An arginine stood beside a stretch of leucines on the helical surface of the target, a DUF4351 domain-containing protein from Romeriopsis navalis, setting a positive charge at the edge of a hydrophobic patch. The starting binder, a minibinder of 93 residues, met this region with its second and fourth helices. All structures and effects described here were computed rather than measured, and each effect reflects an assessment of a predicted interface.

Target sequence: MTTIMIYKFSTLSRQEVEKMLGIEDSLQNTRFYQEAKAEGEYARSQSLVMRLLNKKIGNLNPKATEAIGQLDINQLDDLAIALLSFESIEDLNTWLKQHQ

Starting binder sequence: SLKLRLKIFKKVLKKNPKKKFKNEKEVEILKELFNAAGLPVSDDVKEIVIEFEDIGGDGFEFIVNGKKYSESQIISLVSNPIILRTLLALILQ

Structure prediction before any mutation:
């Protein structure tokens, strides 16, 4: 058990999985964006990220909501990962400043 | 591709065959992810247990609070990059 647990975490870190998915997801995000514009998939992804943020740090002010509305799909994807570490709206504001 | 995402999903879950989430914010995030993927969890749940069982060959069961899902039933989860990446990030943390 201990050996299996150590091996599992050392070979598949969060960062390694994100890199692997990022390369494939970049290609799929471009295709997803093109295909989803006709069907509203981008709007659903944005709505999902907004709901995740609400659960993590509470209600967003209109300025933050507007800024999130201007993100492309790759930035929304990155925000979904980053928000897992947020503790307050100030963390979101800092993240948004770094990604404008 | 979907095939690559599914392969990564299985690899992560095989290395993390049982993960329990008791943190209120994490449970609520998981509820949102599962609802968006069409795999809803009851709103009154305060704890989520994610399990993975390799059933031989390429077959497996993805299990959420005891409810079993086959590969075909989780396609919407795996095909949405935001849902997939966020779920895997929670499992690997």
């Amino acid at each position: 058990m201990t050996t299996i647990m150590i091996y599992k975490f050392s070979t598949l870190s969060r960062q390694e999985v994100e890199k692997m998915l990022g390369i494939e997801d970049s290609l799929q995000n471009t295709r997803f964006y093109q295909e989803a514009k006709a069907e509203g998939e981008y709007a659903r992804s944005q709505s999902l990220v907004m709901r995740l943020l609400n659960k993590k740090i509470g209600n967003l002010n209109p300025k933050a909501t507007e800024a999130i509305g201007q993100l492309d799909i790759n930035q929304l994807d990155d925000l979904a990962i980053a928000l897992l570490s947020f503790e307050s709206i100030e963390d979101l504001n800092t993240w948004l400043k770094q990604h404008q | 591709s979907l095939k690559l995402r599914l392969k990564i999903f299985k690899k992560v879950l095989k290395k993390n065959p049982k993960k329990k989430f008791k943190n209120e914010k994490e449970v609520e995030i998981l509820k949102e992810l599962f609802n968006a993927a069409g795999l809803p969890v009851s709103d009154d749940v305060k704890e989520i247990v994610i399990e993975f069982e390799d059933i031989g060959g390429d077959g497996f069961e993805f299990i959420v609070n005891g409810k079993k899902y086959s590969e075909s039933q989780i396609i919407s989860l795996v095909s949405n990059p935001i849902i997939l990446r966020t779920l895997l990030a929670l499992i690997l943390q």

The arginine was the target's Arg51, and the patch included its Leu48, Leu52 and Leu84. Each mutant was made from the best design so far, the incumbent, and compared with it.

The first mutant had tyrosine in place of Arg85, a fourth-helix binder residue that lay against the target's Leu21, Asp77 and Ile81 and formed salt bridges with Asp77 and Asp78. With this substitution, predicted binding was greatly reduced, and the starting design remained the incumbent. No reliable bound arrangement emerged, but a rigid, uncharged ring was probably a poor match for the target's aspartates.

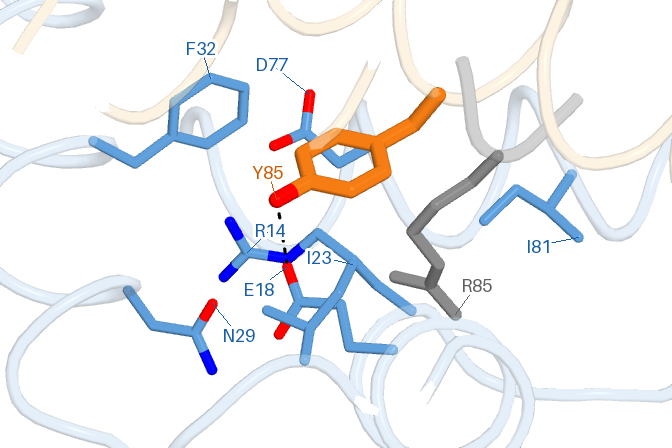
Tyrosine (new side chain, orange) in place of Arg85 (old side chain, gray), with target residues in blue, including Asp77 and Ile81. Only one of the repeated predictions is pictured each time, with dashes for its possible hydrogen bonds; some don't hold up in repeat predictions, and the text doesn't count them.

On the binder's second helix, glutamate was tried in place of Ala36, which touched the target's Leu48. Evaluated computationally, the substitution helped binding greatly, and this mutant became the incumbent. Glu36 kept the leucine contact and added a salt bridge with the target's Arg51. Its methylene groups apparently suited the hydrophobic patch while its carboxylate reached the neighboring charge.

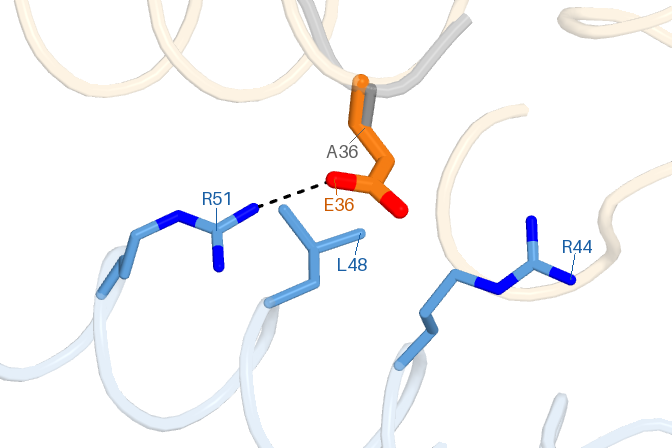
Glutamate in place of Ala36, with the target's Arg44, Leu48 and Arg51.

Glutamine in place of Glu36 then altered the group that paired with the target's Arg51. It yielded a binder predicted to grip the target less firmly than the incumbent, so glutamate stayed. Gln36 still rested on the target's Leu48, but offered Arg51 a hydrogen bond instead of a salt bridge. Since the two side chains are similar in size, the negative charge itself seemed to matter.

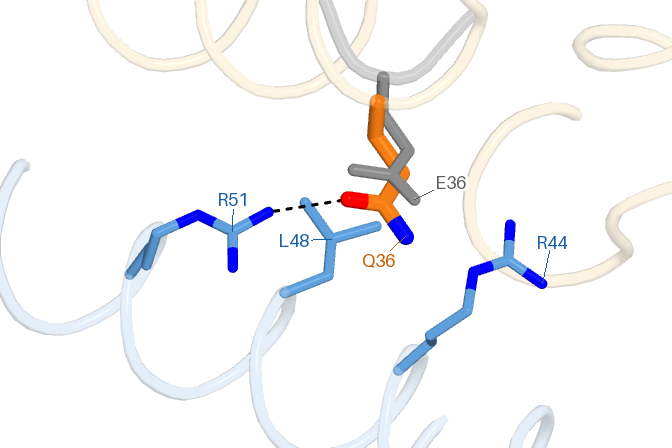
Glutamine in place of Glu36, with the target's Arg44, Leu48 and Arg51.

Another mutant carried valine in place of Leu90, which met the target's Leu84 from the binder's fourth helix. The model suggested that this hindered recognition of the target, and leucine was retained. Val90 still touched Leu84, but contacts disappeared elsewhere, including that of the binder's Ile29 with the target's Lys56. The shorter side chain may have shifted how the binder sat.

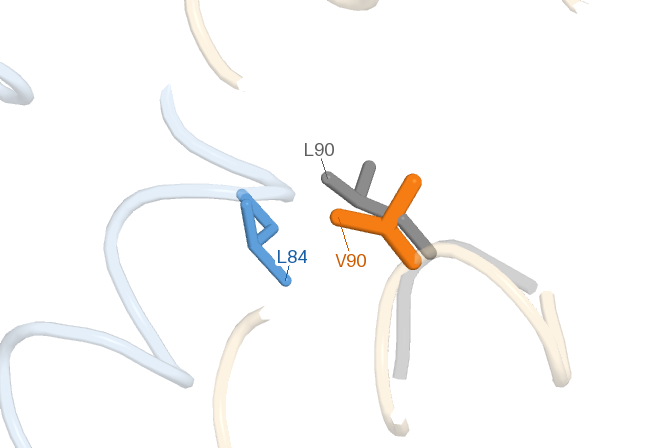
Valine in place of Leu90, with the target's Leu84.

Valine was also tried in place of Leu33, a second-helix residue nestled against the target's Leu52. Within the binder, this change sharply decreased predicted affinity and was discarded. Val33 only grazed Leu52, suggesting that hydrophobic character was insufficient here without the reach of leucine.

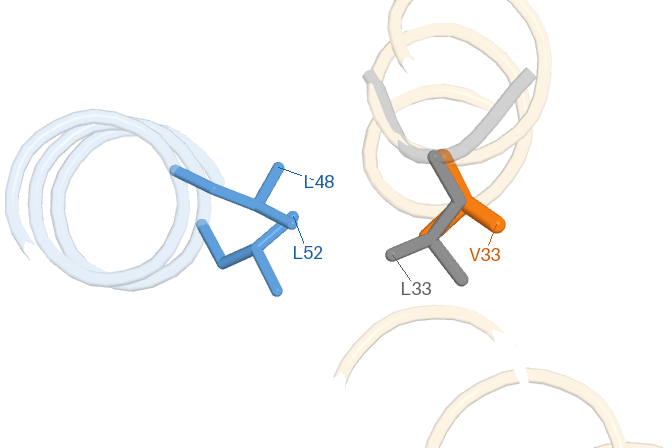
Valine in place of Leu33, with the target's Leu48 and Leu52.

The next mutant had arginine in place of Glu36, the binder residue spanning the target's Leu48 and Arg51. With arginine present, expected binding was greatly reduced, and the incumbent stood. The complex could not be modelled with confidence. Reversing the charge presumably turned an attraction to Arg51 into a repulsion, with the target's Arg44 also nearby.

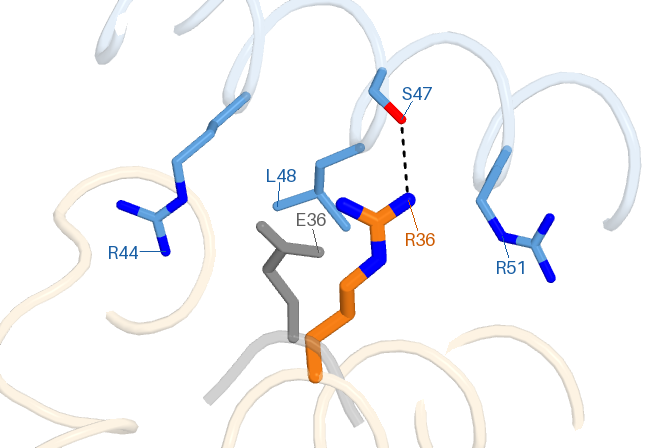
Arginine in place of Glu36, with the target's Arg44, Leu48 and Arg51.

On the fourth helix, valine was put in place of Thr86, which contacted the target's Leu84. In the computed evaluation this helped binding, and the mutant became the incumbent. Val86 touched the target's Ala80 as well as Leu84. Exchanging a hydroxyl for a methyl group preserved the shape and probably suited these nonpolar neighbors better. Other contacts shifted too, and the binder's Arg85 lost its salt bridge with the target's Asp77.

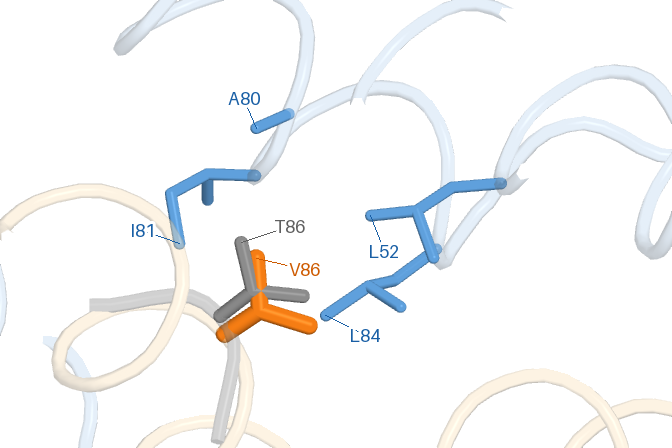
Valine in place of Thr86, with the target's Leu52, Ala80, Ile81 and Leu84.

One turn away came valine in place of Ile82, which lay against the target's Ser45, Leu48 and Asp77. The resulting binder was predicted to grip far less firmly, so isoleucine stayed. Val82 kept Ser45 and Leu48 and gained the target's Val49 but lost Asp77, while the binder's Pro81 and Arg85 parted from the target's Asp25. One methylene less may have loosened the fit, although these contacts did not fully explain so large an effect.

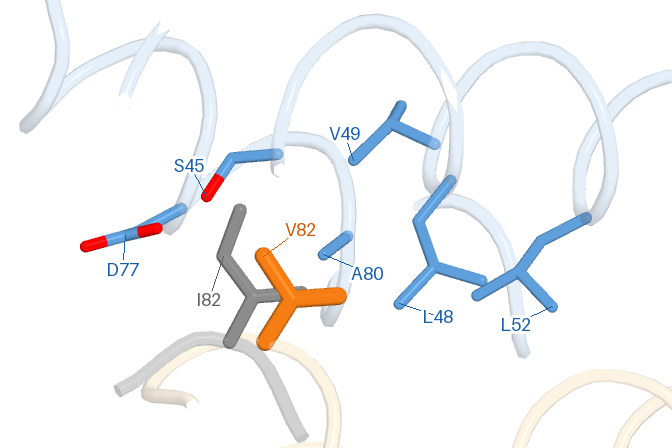
Valine in place of Ile82, with the target's Ser45, Leu48, Val49 and Asp77.

A double mutant combined lysine in place of Pro81 with lysine in place of Arg85. The proline had touched the target's Asp25, while the arginine contacted its Leu21, Asp25, Asp77 and Ile81 and formed salt bridges with Asp25 and Asp78. The model suggested that the pair enhanced recognition, and both were carried forward. The binder's Lys81 formed a salt bridge with the target's Asp77, whereas Lys85 touched only the target's Ile81. Lysines plausibly suited this acidic neighborhood, but neither substitution could be credited alone.

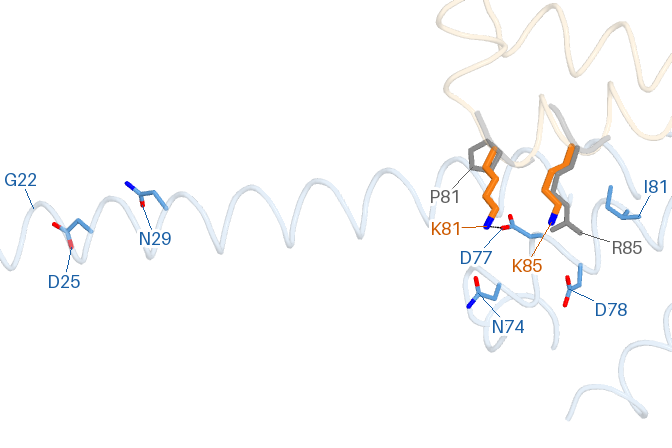
Lysines in place of Pro81 and Arg85, with target residues including Asp25, Asp77, Asp78 and Ile81.

On the second helix, arginine in place of Ile29 was combined with lysine in place of Glu36. Ile29 leaned on the target's Leu52 and Lys56, and Glu36 by now touched its Leu48 and formed salt bridges with both Arg44 and Arg51. Together, the changes greatly decreased predicted affinity, and neither was kept. No trustworthy complex was obtained. Both brought positive charge toward a basic surface, a likely source of repulsion, though their separate effects were unknown.

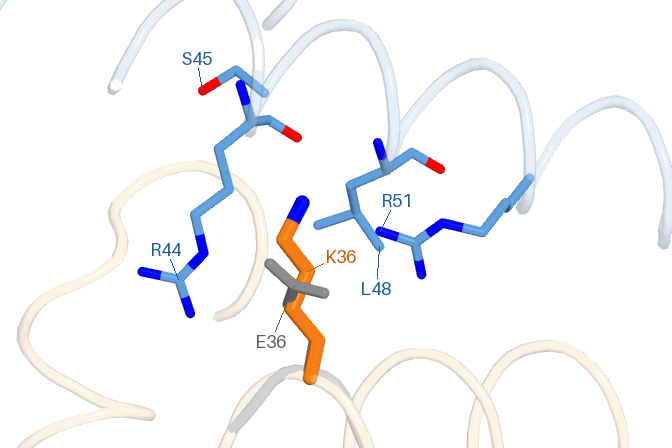
Lysine in place of Glu36, overlaid on the earlier design's pose, with the target's Arg44, Leu48 and Arg51.

Tryptophan was then put in place of Glu32, a second-helix residue that lay along the target's Arg51, Leu52 and Lys55 and formed a salt bridge with Arg51. With this substitution, modelled binding was greatly reduced, leaving the incumbent unchanged. The binder's placement became uncertain. The indole ring could not supply the negative charge and may also have been too bulky.

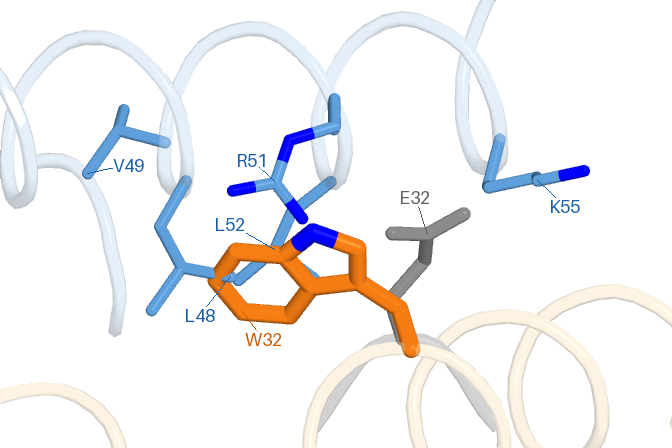
Tryptophan in place of Glu32, overlaid on the earlier design's pose, with the target's Arg51, Leu52 and Lys55.

Earlier in that helix, histidine was tried in place of Lys25, which rested on the target's Lys56 and hydrogen-bonded to its backbone. By the computed evaluation this hurt binding, and lysine was retained. His25 still touched Lys56, but its hydrogen bond moved to the backbone of the target's Lys55. A long, flexible side chain with a charged tip may have served this backbone better than a short, mostly neutral ring.

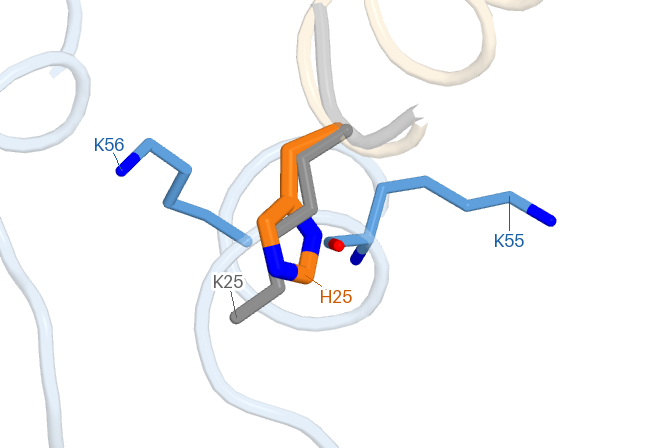
Histidine in place of Lys25, with the target's Lys55 and Lys56.

Serine in place of Lys81 tested the binder residue paired with the target's Asp77. It yielded a binder predicted to grip about as firmly as the incumbent, which therefore stayed. Ser81 hydrogen-bonded to the target's Asp25 and Asp77, and the binder's Ile82 and Leu84 gained contacts with the target's Ala80 and Leu21, respectively. These gains may have offset the lost salt bridge, which appeared dispensable.

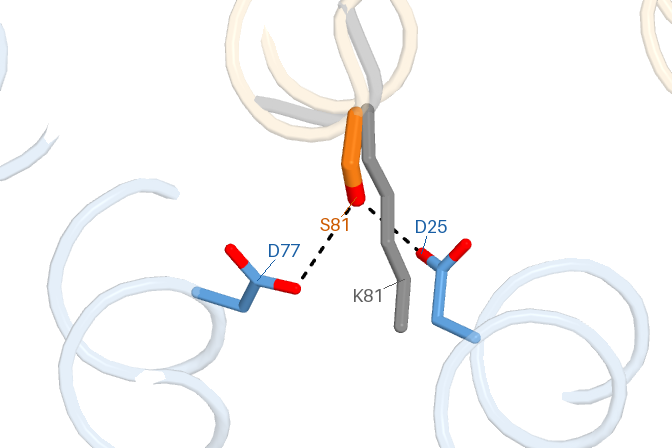
Serine in place of Lys81, with the old binder overlaid on the new pose, beside the target's Asp25 and Asp77.

Aspartate was tried in place of Glu36, which bridged the target's Arg44 and Arg51 while resting on Leu48. The model suggested that this hindered recognition, so glutamate remained. Asp36 preserved both salt bridges and the Leu48 contact, but it no longer packed against Arg44, and the binder's Ile82 lost touch with Leu48. Length therefore seemed to matter alongside charge, perhaps because a shorter side chain required the helices to adjust.

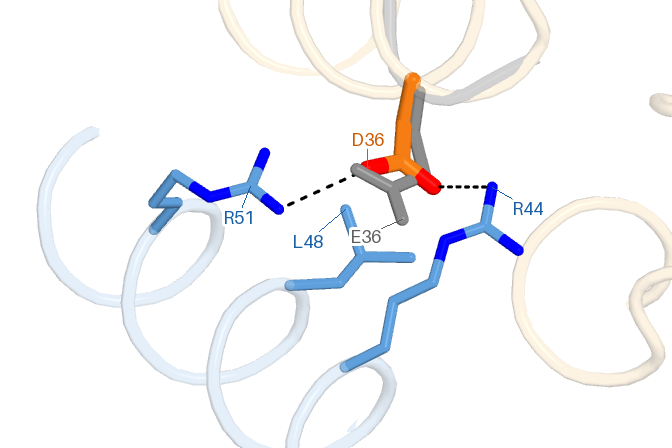
Aspartate in place of Glu36, with the old binder overlaid on the new pose, beside the target's Arg44, Leu48 and Arg51.

Another mutant had proline in place of Ile29, the second-helix residue touching the target's Leu52 and Lys56. Within the binder, this change sharply decreased predicted affinity and was not adopted. Pro29 met the target's Lys55 and Lys56 but left Leu52, and the binder's Lys25 stopped packing against Lys56. Besides giving up a hydrophobic contact, proline may have distorted the helix, since it lacks a backbone amide hydrogen.

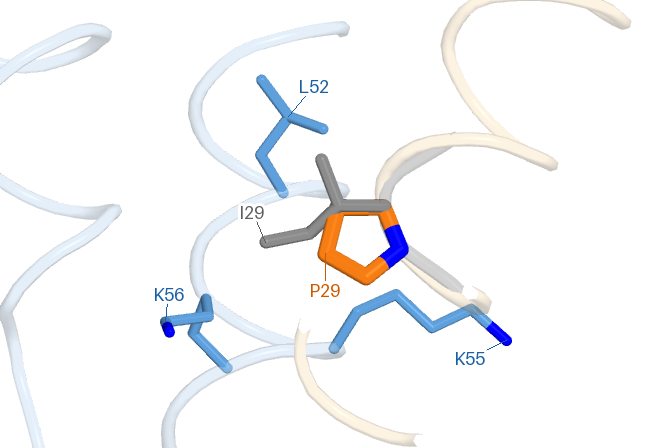
Proline in place of Ile29, with the old binder overlaid on the new pose, beside the target's Leu52, Lys55 and Lys56.

Aspartate was also put in place of Glu32, which stretched along the target's Leu52 and Lys55 and paired with its Arg51. With this substitution, predicted binding was greatly reduced, and the incumbent stood. No dependable bound structure resulted. Because the charge was conserved, the likely causes were aspartate's shorter reach and its weaker tendency to form helices.

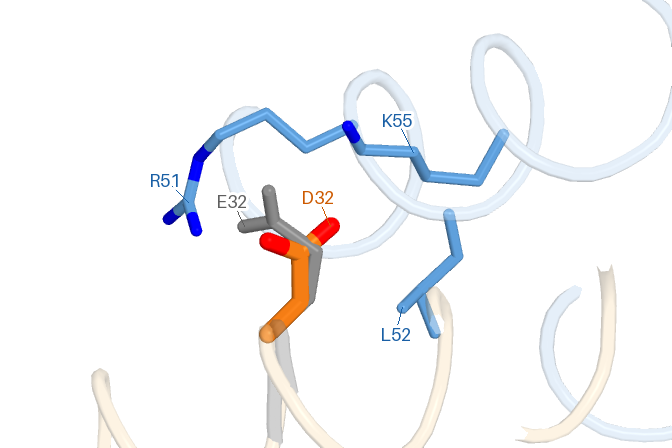
Aspartate in place of Glu32, overlaid on the earlier design's pose, with the target's Arg51, Leu52 and Lys55.

The best design overall thus carried glutamate in place of Ala36, lysine in place of Pro81, lysine in place of Arg85 and valine in place of Thr86. Its interface was modelled with confidence, and its predicted binding far exceeded that of the starting design.

Final binder sequence: SLKLRLKIFKKVLKKNPKKKFKNEKEVEILKELFNEAGLPVSDDVKEIVIEFEDIGGDGFEFIVNGKKYSESQIISLVSNKIILKVLLALILQ

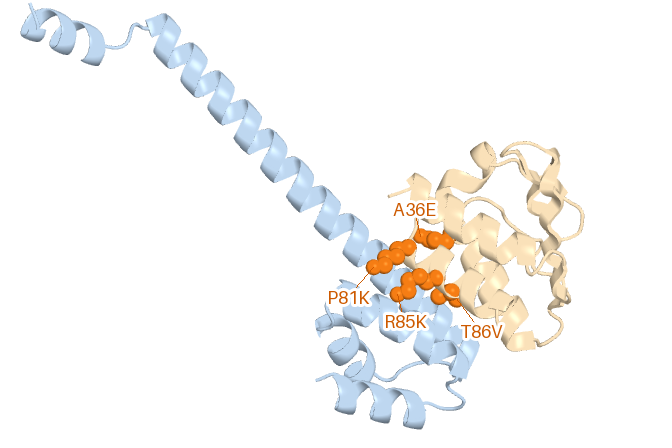
The final complex, with the target in pale blue, the binder in pale orange and the side chains differing from the start as orange spheres.

For this target, the predictions favored a closely fitted hydrophobic center with complementary polar edges. The binder's Ile29, Leu33, Ile82, Val86 and Leu90 covered the patch around the target's Leu48, Leu52 and Leu84. Along the basic edge, glutamates at binder positions 32 and 36 supplied both charge and reach toward the target's Arg51, with Glu36 also engaging Arg44. Lysine was preferred to histidine at binder position 25, against the backbone of the target's Lys56. Near the target's aspartates, position 81 accepted lysine or serine, and position 85 carried arginine or lysine. The predictions argued against shortening the hydrophobic side chains at 33, 82 or 90, shortening either glutamate, placing a neutral or positive residue at 36, putting proline at 29, or introducing tryptophan at 32 or tyrosine at 85.